The target is ABC-three component system middle component 7, from Pseudomonas.
Target sequence: MPSKFTKLEESTIFKMHAILAEKEPGETVAQAFAKTRDQFLDASEFLAAMDVLFFLGYLDVQSEAGVIEYA
The binder is a nanobody, numbered straight along the chain, and it starts as: QVQLQESGGGLVQPGGSLRLSCAASGLINDNDLMSWYRQAPGKERELVATTLSALGLTQYADSVKGRFTISRDNAKNTVSLQMNSLKPEDTAVYYCNLDGVRRGRIENYWGQGTQVTVSS

Co-folded model of the target and the binder:
């Protein structure tokens, strides 16, 4: 069980690059996923990469509008 | 400002090894995404390896897994790529890359690249 979680985190660091490479000011989480969708297995994998970026201080998300605030 | 300088490229026979090094002018943070990319002539630049010290995570492209090892030397402020069992398809210009947050902004830095040629 912990190995599944750890393996997911390891796999997401490559995919964090996809989000950063395509970042656009003012885009929503849905818009960011839509334009990078071919690089992710599903939305869950995308959100895991977003969570790591949030944890590291690269972005924040406005809860009401779902707008990404990149650093 | 961070400046990145690659070294260690060259000509090597198939099955050989090379060690690339990337020296940074400024301090590399544990939250930085330190990566190696490569670009062969006529091809798109591709991500080869990434390391994220804050989480102790490292990942490789499938094409190099088991053969390449990315590592970080805090004392020398460098990131290295050990390349073993080299194949002709590894021939490319290799670039060091840093994504980090500096002064509240995402910043991305590239080195100038170092040529690796694998040929008999």
Everything I say about structures and outcomes is computed by a model, and none of it has been measured.

The first mutant carries three changes: Leu33 to Gly, Asp99 to Glu and Val101 to Ala. With these in place, the binder is predicted to underperform the parent, here the starting design, by a wide margin. In the parent, Leu33 in CDR1 lies against the target's Met16 and His17. In CDR3, Asp99 packs on the target's Leu20 and Val101 on Tyr58 and Ala71. The mutant gives no pose we can trust, so there are no new contacts to read. Two of the changes trim greasy side chains, which may be part of the trouble, but we can't divide the blame. The parent stays.

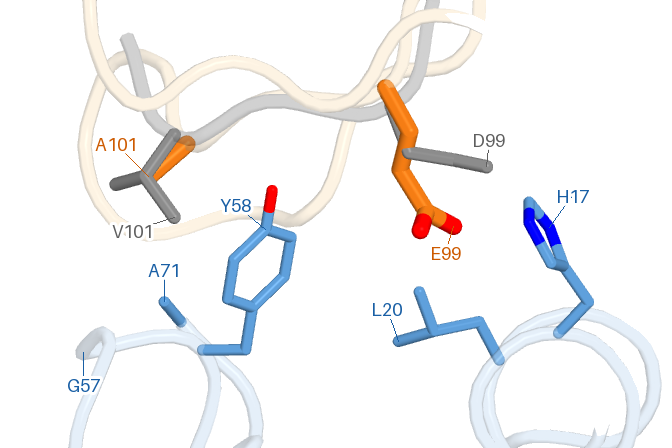
Asp99 to Glu and Val101 to Ala, old side chains in gray and new ones in orange, laid onto the earlier pose near the target's His17, Leu20, Gly57, Tyr58 and Ala71 in blue. In every panel, a dashed line is a polar contact in that particular model; the discussion ignores those that don't recur across predictions.

Next, a single change in CDR2, Thr58 to Ser. With it, the predicted hold of the binder on the target loosens, and by a lot. That is odd, because Thr58 only grazes the target's Ile13. The model finds no reliable pose for the mutant, and the contacts don't explain so large a drop. The parent is still the starting design.

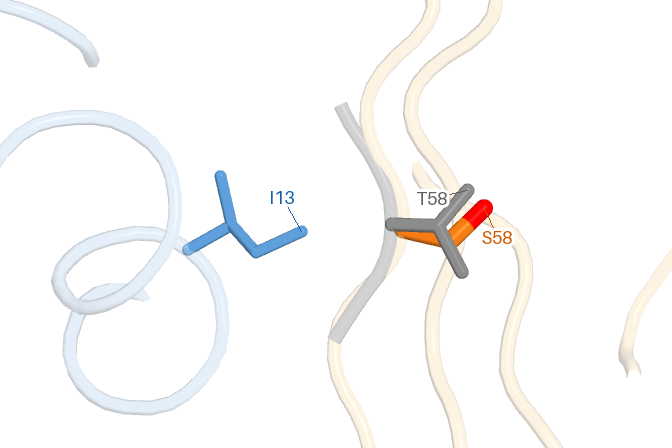
Thr58 to Ser, laid onto the earlier pose, with the target's Ile13.

Now Thr58 to Ser again, together with Asp99 to Ile and Arg105 to Glu. For this mutant, target binding is predicted to be enhanced, a plain gain. Residue 99 keeps its backbone hydrogen bond to the target's Tyr58, though the packing on Leu20 is no longer seen. Residue 105 grazes Ala71 before and after, and Ser58 now brushes Glu10. Ile may suit the greasy surroundings better than a charged Asp, but the three changes came together. What we do know is that Ser58 alone didn't do this. All three go into the new parent.

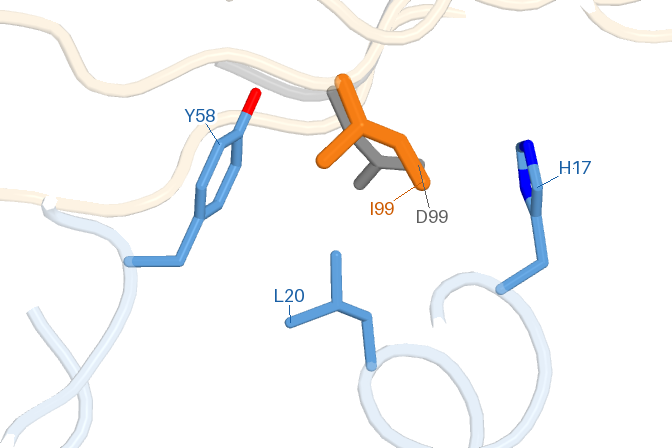
Asp99 to Ile, with the target's His17, Leu20 and Tyr58.

Staying in CDR2, we take Leu52 to Pro. The flag on predicted affinity reads down, far down. In the parent, Leu52 packs on the target's Met16 and Leu56, two greasy helix residues. With Pro there is no dependable pose. Pro is smaller and stiffens the backbone, so it plausibly upsets both the packing and the loop. The parent holds.

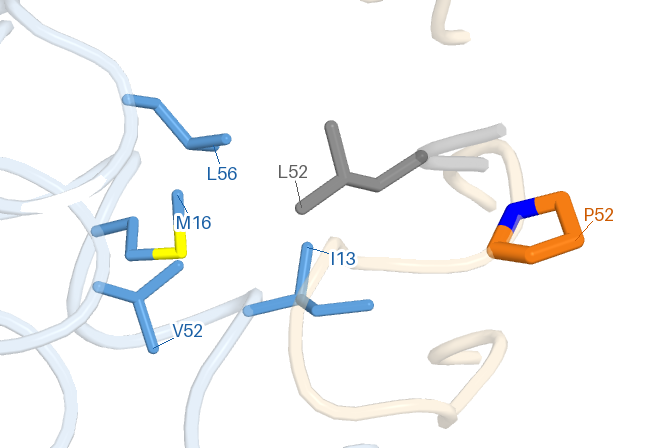
Leu52 to Pro, laid onto the earlier pose, with the target's Ile13, Met16, Val52 and Leu56.

Back to CDR1. What is modeled in this case is Leu33 to Thr, and it appears to impair binding to the target badly. Leu33 sits on the target's Met16 and His17, and the Thr mutant has no pose worth reading. Thr is smaller and more polar, so it probably fills that greasy spot less well. This change stands alone, so the loss belongs to it. The parent is unchanged.

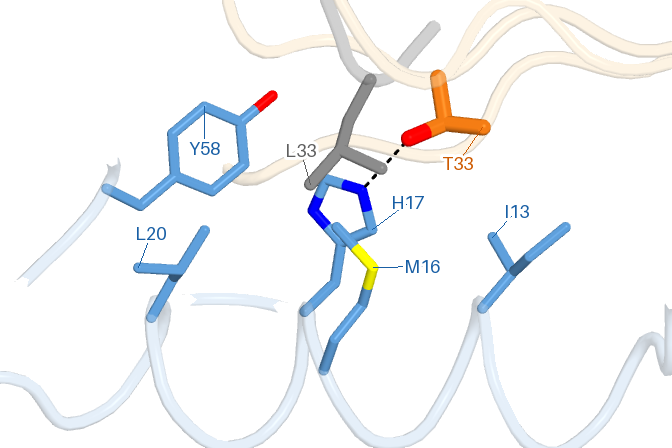
Leu33 to Thr, with the target's Ile13, Met16, His17, Leu20 and Tyr58.

Here two changes put Arg into CDR3: Ile99 to Arg and Glu105 to Arg. With both in place, the binder is predicted to fall far short of the parent. The whole pose shifts. Arg99 now packs on the target's Phe14 and His17, with a backbone hydrogen bond to His17 and another hydrogen bond to Gln39, while the old one to Tyr58 is gone. Arg105 has no lasting contact. A long, charged side chain probably can't sit where Ile99 did, though the pair was tested together. We keep the parent.

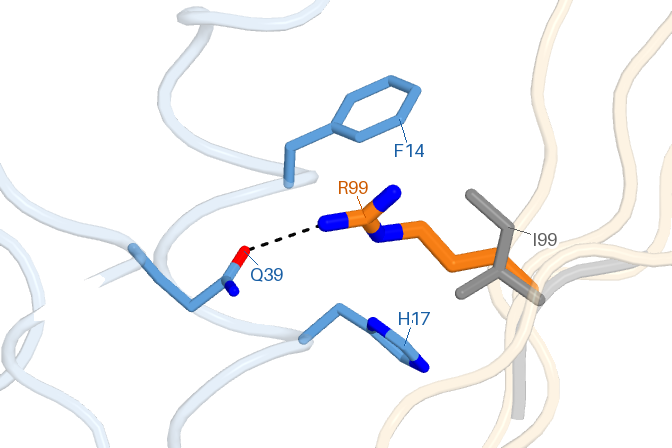
Ile99 to Arg, the old binder laid onto the new pose, with the target's Phe14, His17 and Gln39.

Two neighbors in CDR1 change next, Asn31 to Trp and Asp32 to Met. With them, the hold on the target is predicted to loosen greatly. In the parent, Asn31 packs on the target's Leu56 and makes a backbone hydrogen bond to Tyr58, which Asp32 just grazes. The mutant yields no convincing pose. Trp is much bulkier than Asn and may not fit, but we can't separate it from Met32. The parent remains.

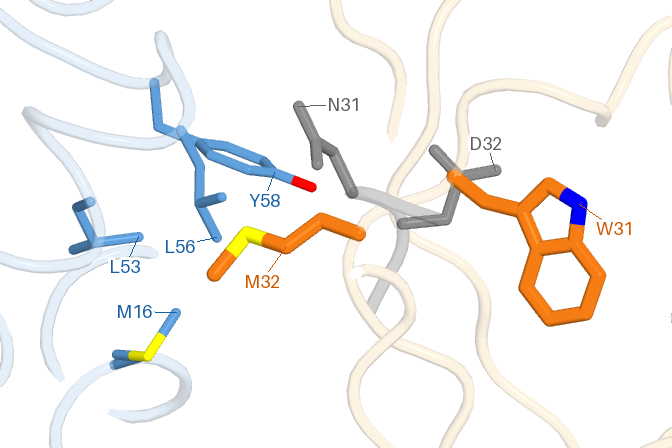
Asn31 to Trp and Asp32 to Met, laid onto the earlier pose, with the target's Met16, Leu53, Leu56 and Tyr58.

Now Ile106 to Trp, late in CDR3. For this mutant, target binding is predicted to be strongly diminished. Ile106 is a busy residue: it packs on the target's Lys23, Tyr58, Tyr70 and Ala71, and its backbone hydrogen-bonds with the backbone of Ala71. Trp leaves us without a trustworthy pose. It is greasy too, so size is the likelier problem. No change is carried forward.

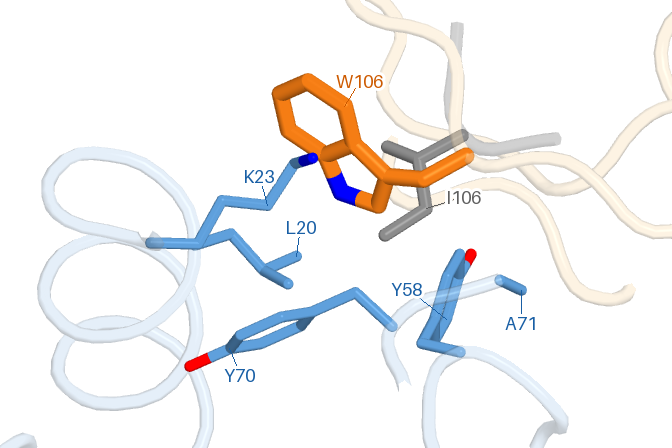
Ile106 to Trp, with the target's Leu20, Lys23, Tyr58, Tyr70 and Ala71.

Two more in CDR3: Val101 to Ile, and Glu105 back to the original Arg. The predicted affinity flag reads up, a plain step. Val101 packs on the target's Tyr58 and Ala71, and Ile101 keeps both and adds Gly57. Arg105 grazes Ala71, just as Glu105 did. Elsewhere, the binder's Lys65 gains a salt bridge with the target's Glu10. The larger greasy side chain may help, but the changes were not tested apart. Both join the parent.

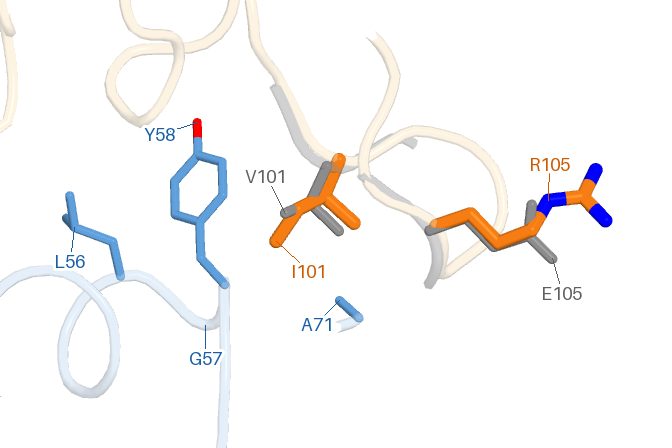
Val101 to Ile and Glu105 to Arg, with the target's Leu56, Gly57, Tyr58 and Ala71.

What is modeled now is Gln59 to Gly, in CDR2, and it appears to enhance binding to the target, again plainly. On contacts alone you might expect the reverse. The Gln59 side chain hydrogen-bonds to the backbone of the target's Glu9, Glu10, Thr12, Ile13 and Phe14, and Gly59 only skims Glu10 and Phe14. In exchange, Leu57 packs on Ile13 and Ile99 on Leu20. Perhaps losing a bulky polar side chain lets the greasy neighbors settle, but that is a guess. Gly59 enters the parent, and this gain does belong to one change.

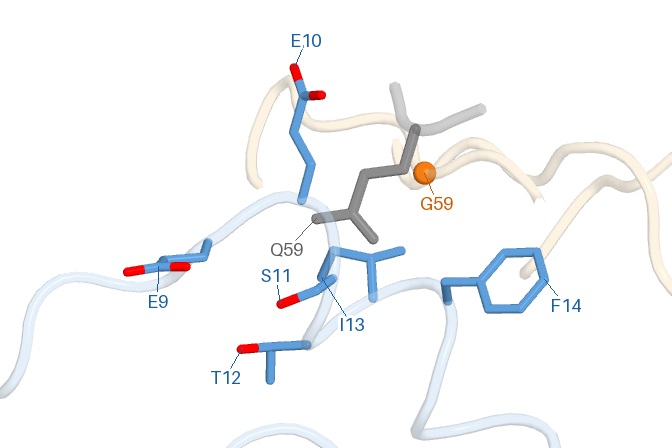
Gln59 to Gly, with the target's Glu9, Glu10, Ser11, Thr12, Ile13 and Phe14.

Three changes come next: Asn29 to Ser, Ser58 back to Thr, and Ile99 to Pro. With these, the binder is predicted to do far worse than the parent. Pro99 keeps the backbone hydrogen bond to the target's Tyr58 but loses the packing on Leu20. Asn31 loses its own backbone bond to Tyr58, Tyr37 its hydrogen bond to His17, and Ile101 its packing on Ala71, while Leu33 gains Tyr58. Residue 29 has no steady contact either way, and residue 58 merely brushes Glu10. Rigid Pro in CDR3 is a suspect, no more. The parent stands.

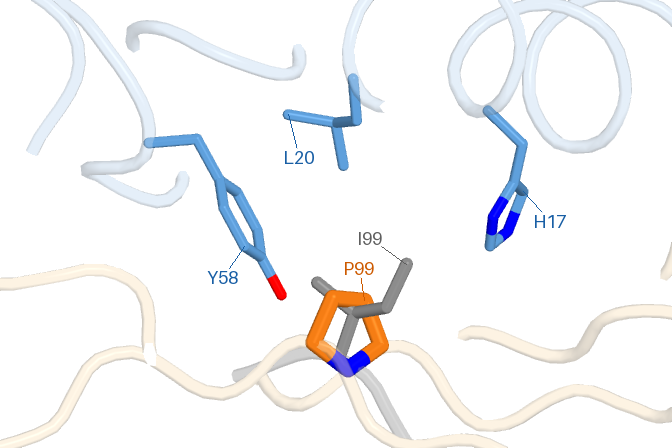
Ile99 to Pro, with the target's His17, Leu20 and Tyr58.

Now Ser58 to Ala with Ile101 to Thr. The predicted hold on the target loosens, plainly this time rather than drastically. Ile101 packs on the target's Gly57, Tyr58 and Ala71, and Thr101 keeps only Tyr58. Residue 58 grazes Glu10 as before, and Tyr37 loses its hydrogen bond to His17. A smaller, more polar residue at 101 likely covers less of the greasy surface. The parent is kept.

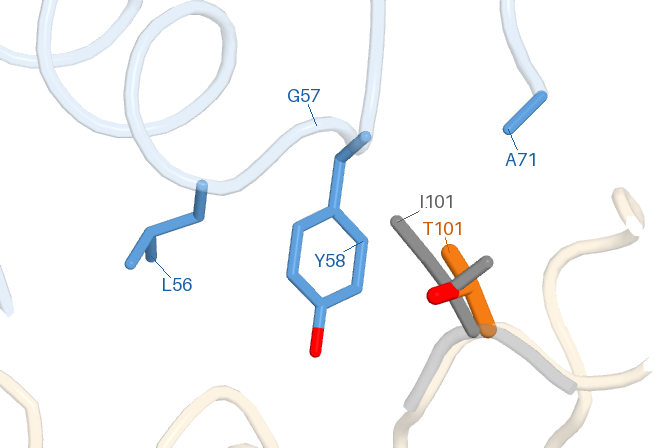
Ile101 to Thr, with the target's Leu56, Gly57, Tyr58 and Ala71.

Thr50 to Ala, in CDR2, is paired with Gly100 to Ala in CDR3. Target binding is predicted to be diminished, a plain loss. Thr50 packs on the target's Ile13, Phe14 and His17 and hydrogen-bonds to His17. Ala50 retains only Ile13. Residue 100 grazes Tyr58 in both, and Leu33 picks up Tyr58. Ala has no hydroxyl to offer His17, which fits the loss, though Ala100 came along too. We stay with the parent.

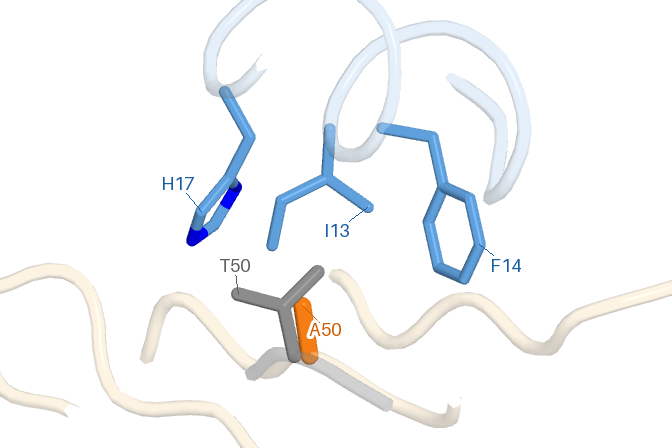
Thr50 to Ala, with the target's Ile13, Phe14 and His17.

Three greasy substitutions follow: Leu52 to Phe, Gly59 to Leu and Ile99 to Val. The predicted affinity flag reads down, by a large margin. In the parent, Leu52 packs on the target's Ile13 and Leu56, Gly59 skims Glu10 and Phe14, and Ile99 packs on Leu20. The mutant has no pose to rely on. Added bulk in CDR2 may crowd the helix, but the three can't be told apart. The parent doesn't move.

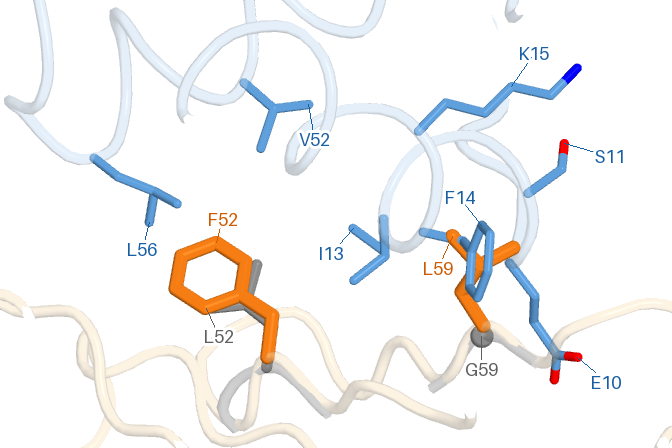
Leu52 to Phe and Gly59 to Leu, laid onto the earlier pose, with the target's Glu10, Ser11, Ile13, Phe14, Lys15, Val52 and Leu56.

The next mutant has Asp32 to Gln, Ser35 to Lys and Gly104 to Asn. What is modeled appears to impair binding to the target severely. Ser35 hydrogen-bonds to the target's His17, while Asp32 and Gly104 only graze Tyr58 and Ala71. Again no pose is reliable. Lys is long and charged where a small Ser sat, so it is a reasonable suspect, but not an isolated one. The parent carries on.

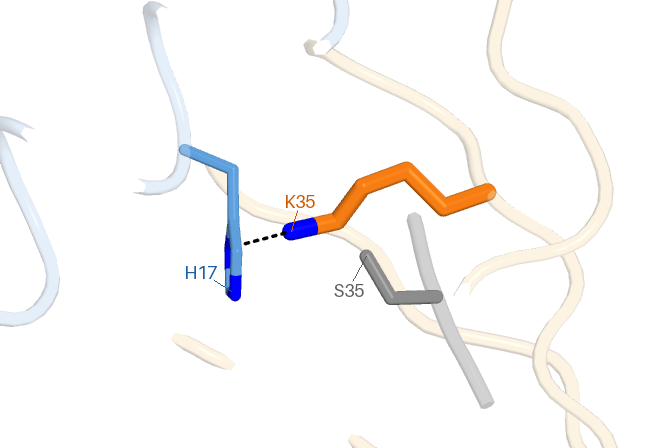
Ser35 to Lys, with the target's His17.

Leu33 changes once more, this time to Phe. With it in place, the binder is predicted to underperform the parent by a wide margin. Yet Phe33 touches more: it keeps the target's Met16 and His17 and adds Leu20, Leu53 and Tyr58. The neighbors pay, though. Asn31 and Leu52 lose their packing on Leu56, and Thr50 loses its hydrogen bond to His17. The larger ring probably crowds them. The parent is kept.

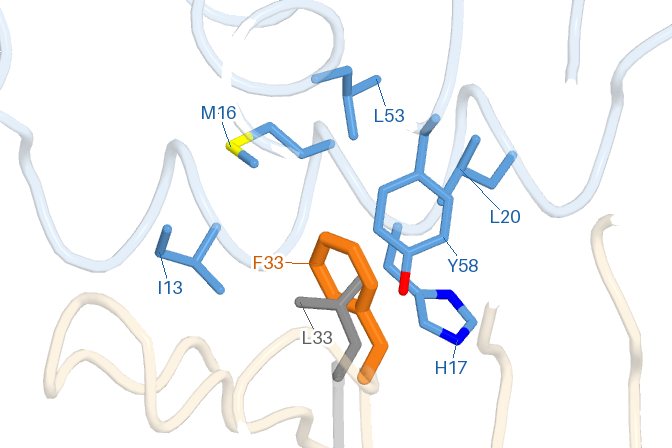
Leu33 to Phe, with the target's Ile13, Met16, His17, Leu20, Leu53 and Tyr58.

So the best design is the parent from the Gln59 to Gly mutant. It differs from the start by Ser58, Gly59, Ile99 and Ile101, with Arg105 back as it began, and it is predicted to be far better than the start.
Final sequence: QVQLQESGGGLVQPGGSLRLSCAASGLINDNDLMSWYRQAPGKERELVATTLSALGLSGYADSVKGRFTISRDNAKNTVSLQMNSLKPEDTAVYYCNLIGIRRGRIENYWGQGTQVTVSS

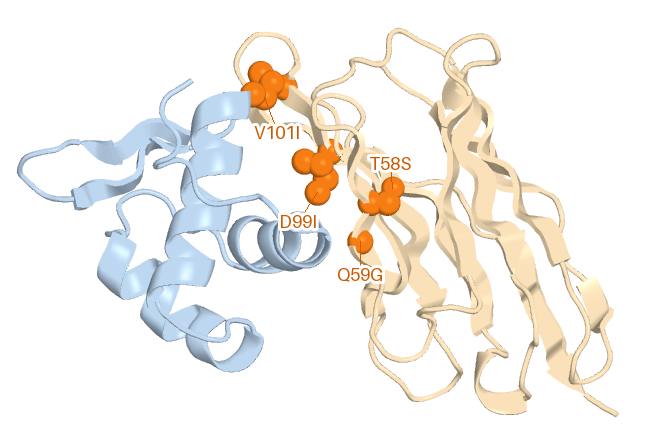
The whole final complex, target in pale blue and binder in pale orange, with the side chains that differ from the start as orange spheres.

What does this target want from a binder? The predictions favor a greasy, closely fitted surface with a few polar contacts. Leu33 is the clearest case: Thr and Phe each fail alone, so keep a side chain of Leu's size against Met16 and His17. Keep Leu52 as well, since Pro fails alone, and keep Ile106, where Trp does. Around the target's His17, small polar Ser35 and Thr50 look worth keeping, though their replacements were tested only in company. At 99 and 101, Ile appears in the best design. Charge at 99 looks risky, and so do Pro and even Val, but none was tried alone. Gly at 59 is the one gain pinned to a single change. Position 58 stays puzzling: Ser fails alone in the starting design yet sits in the best one. The broad advice is to avoid extra bulk in the packed core, and not to count contacts as if more were always better.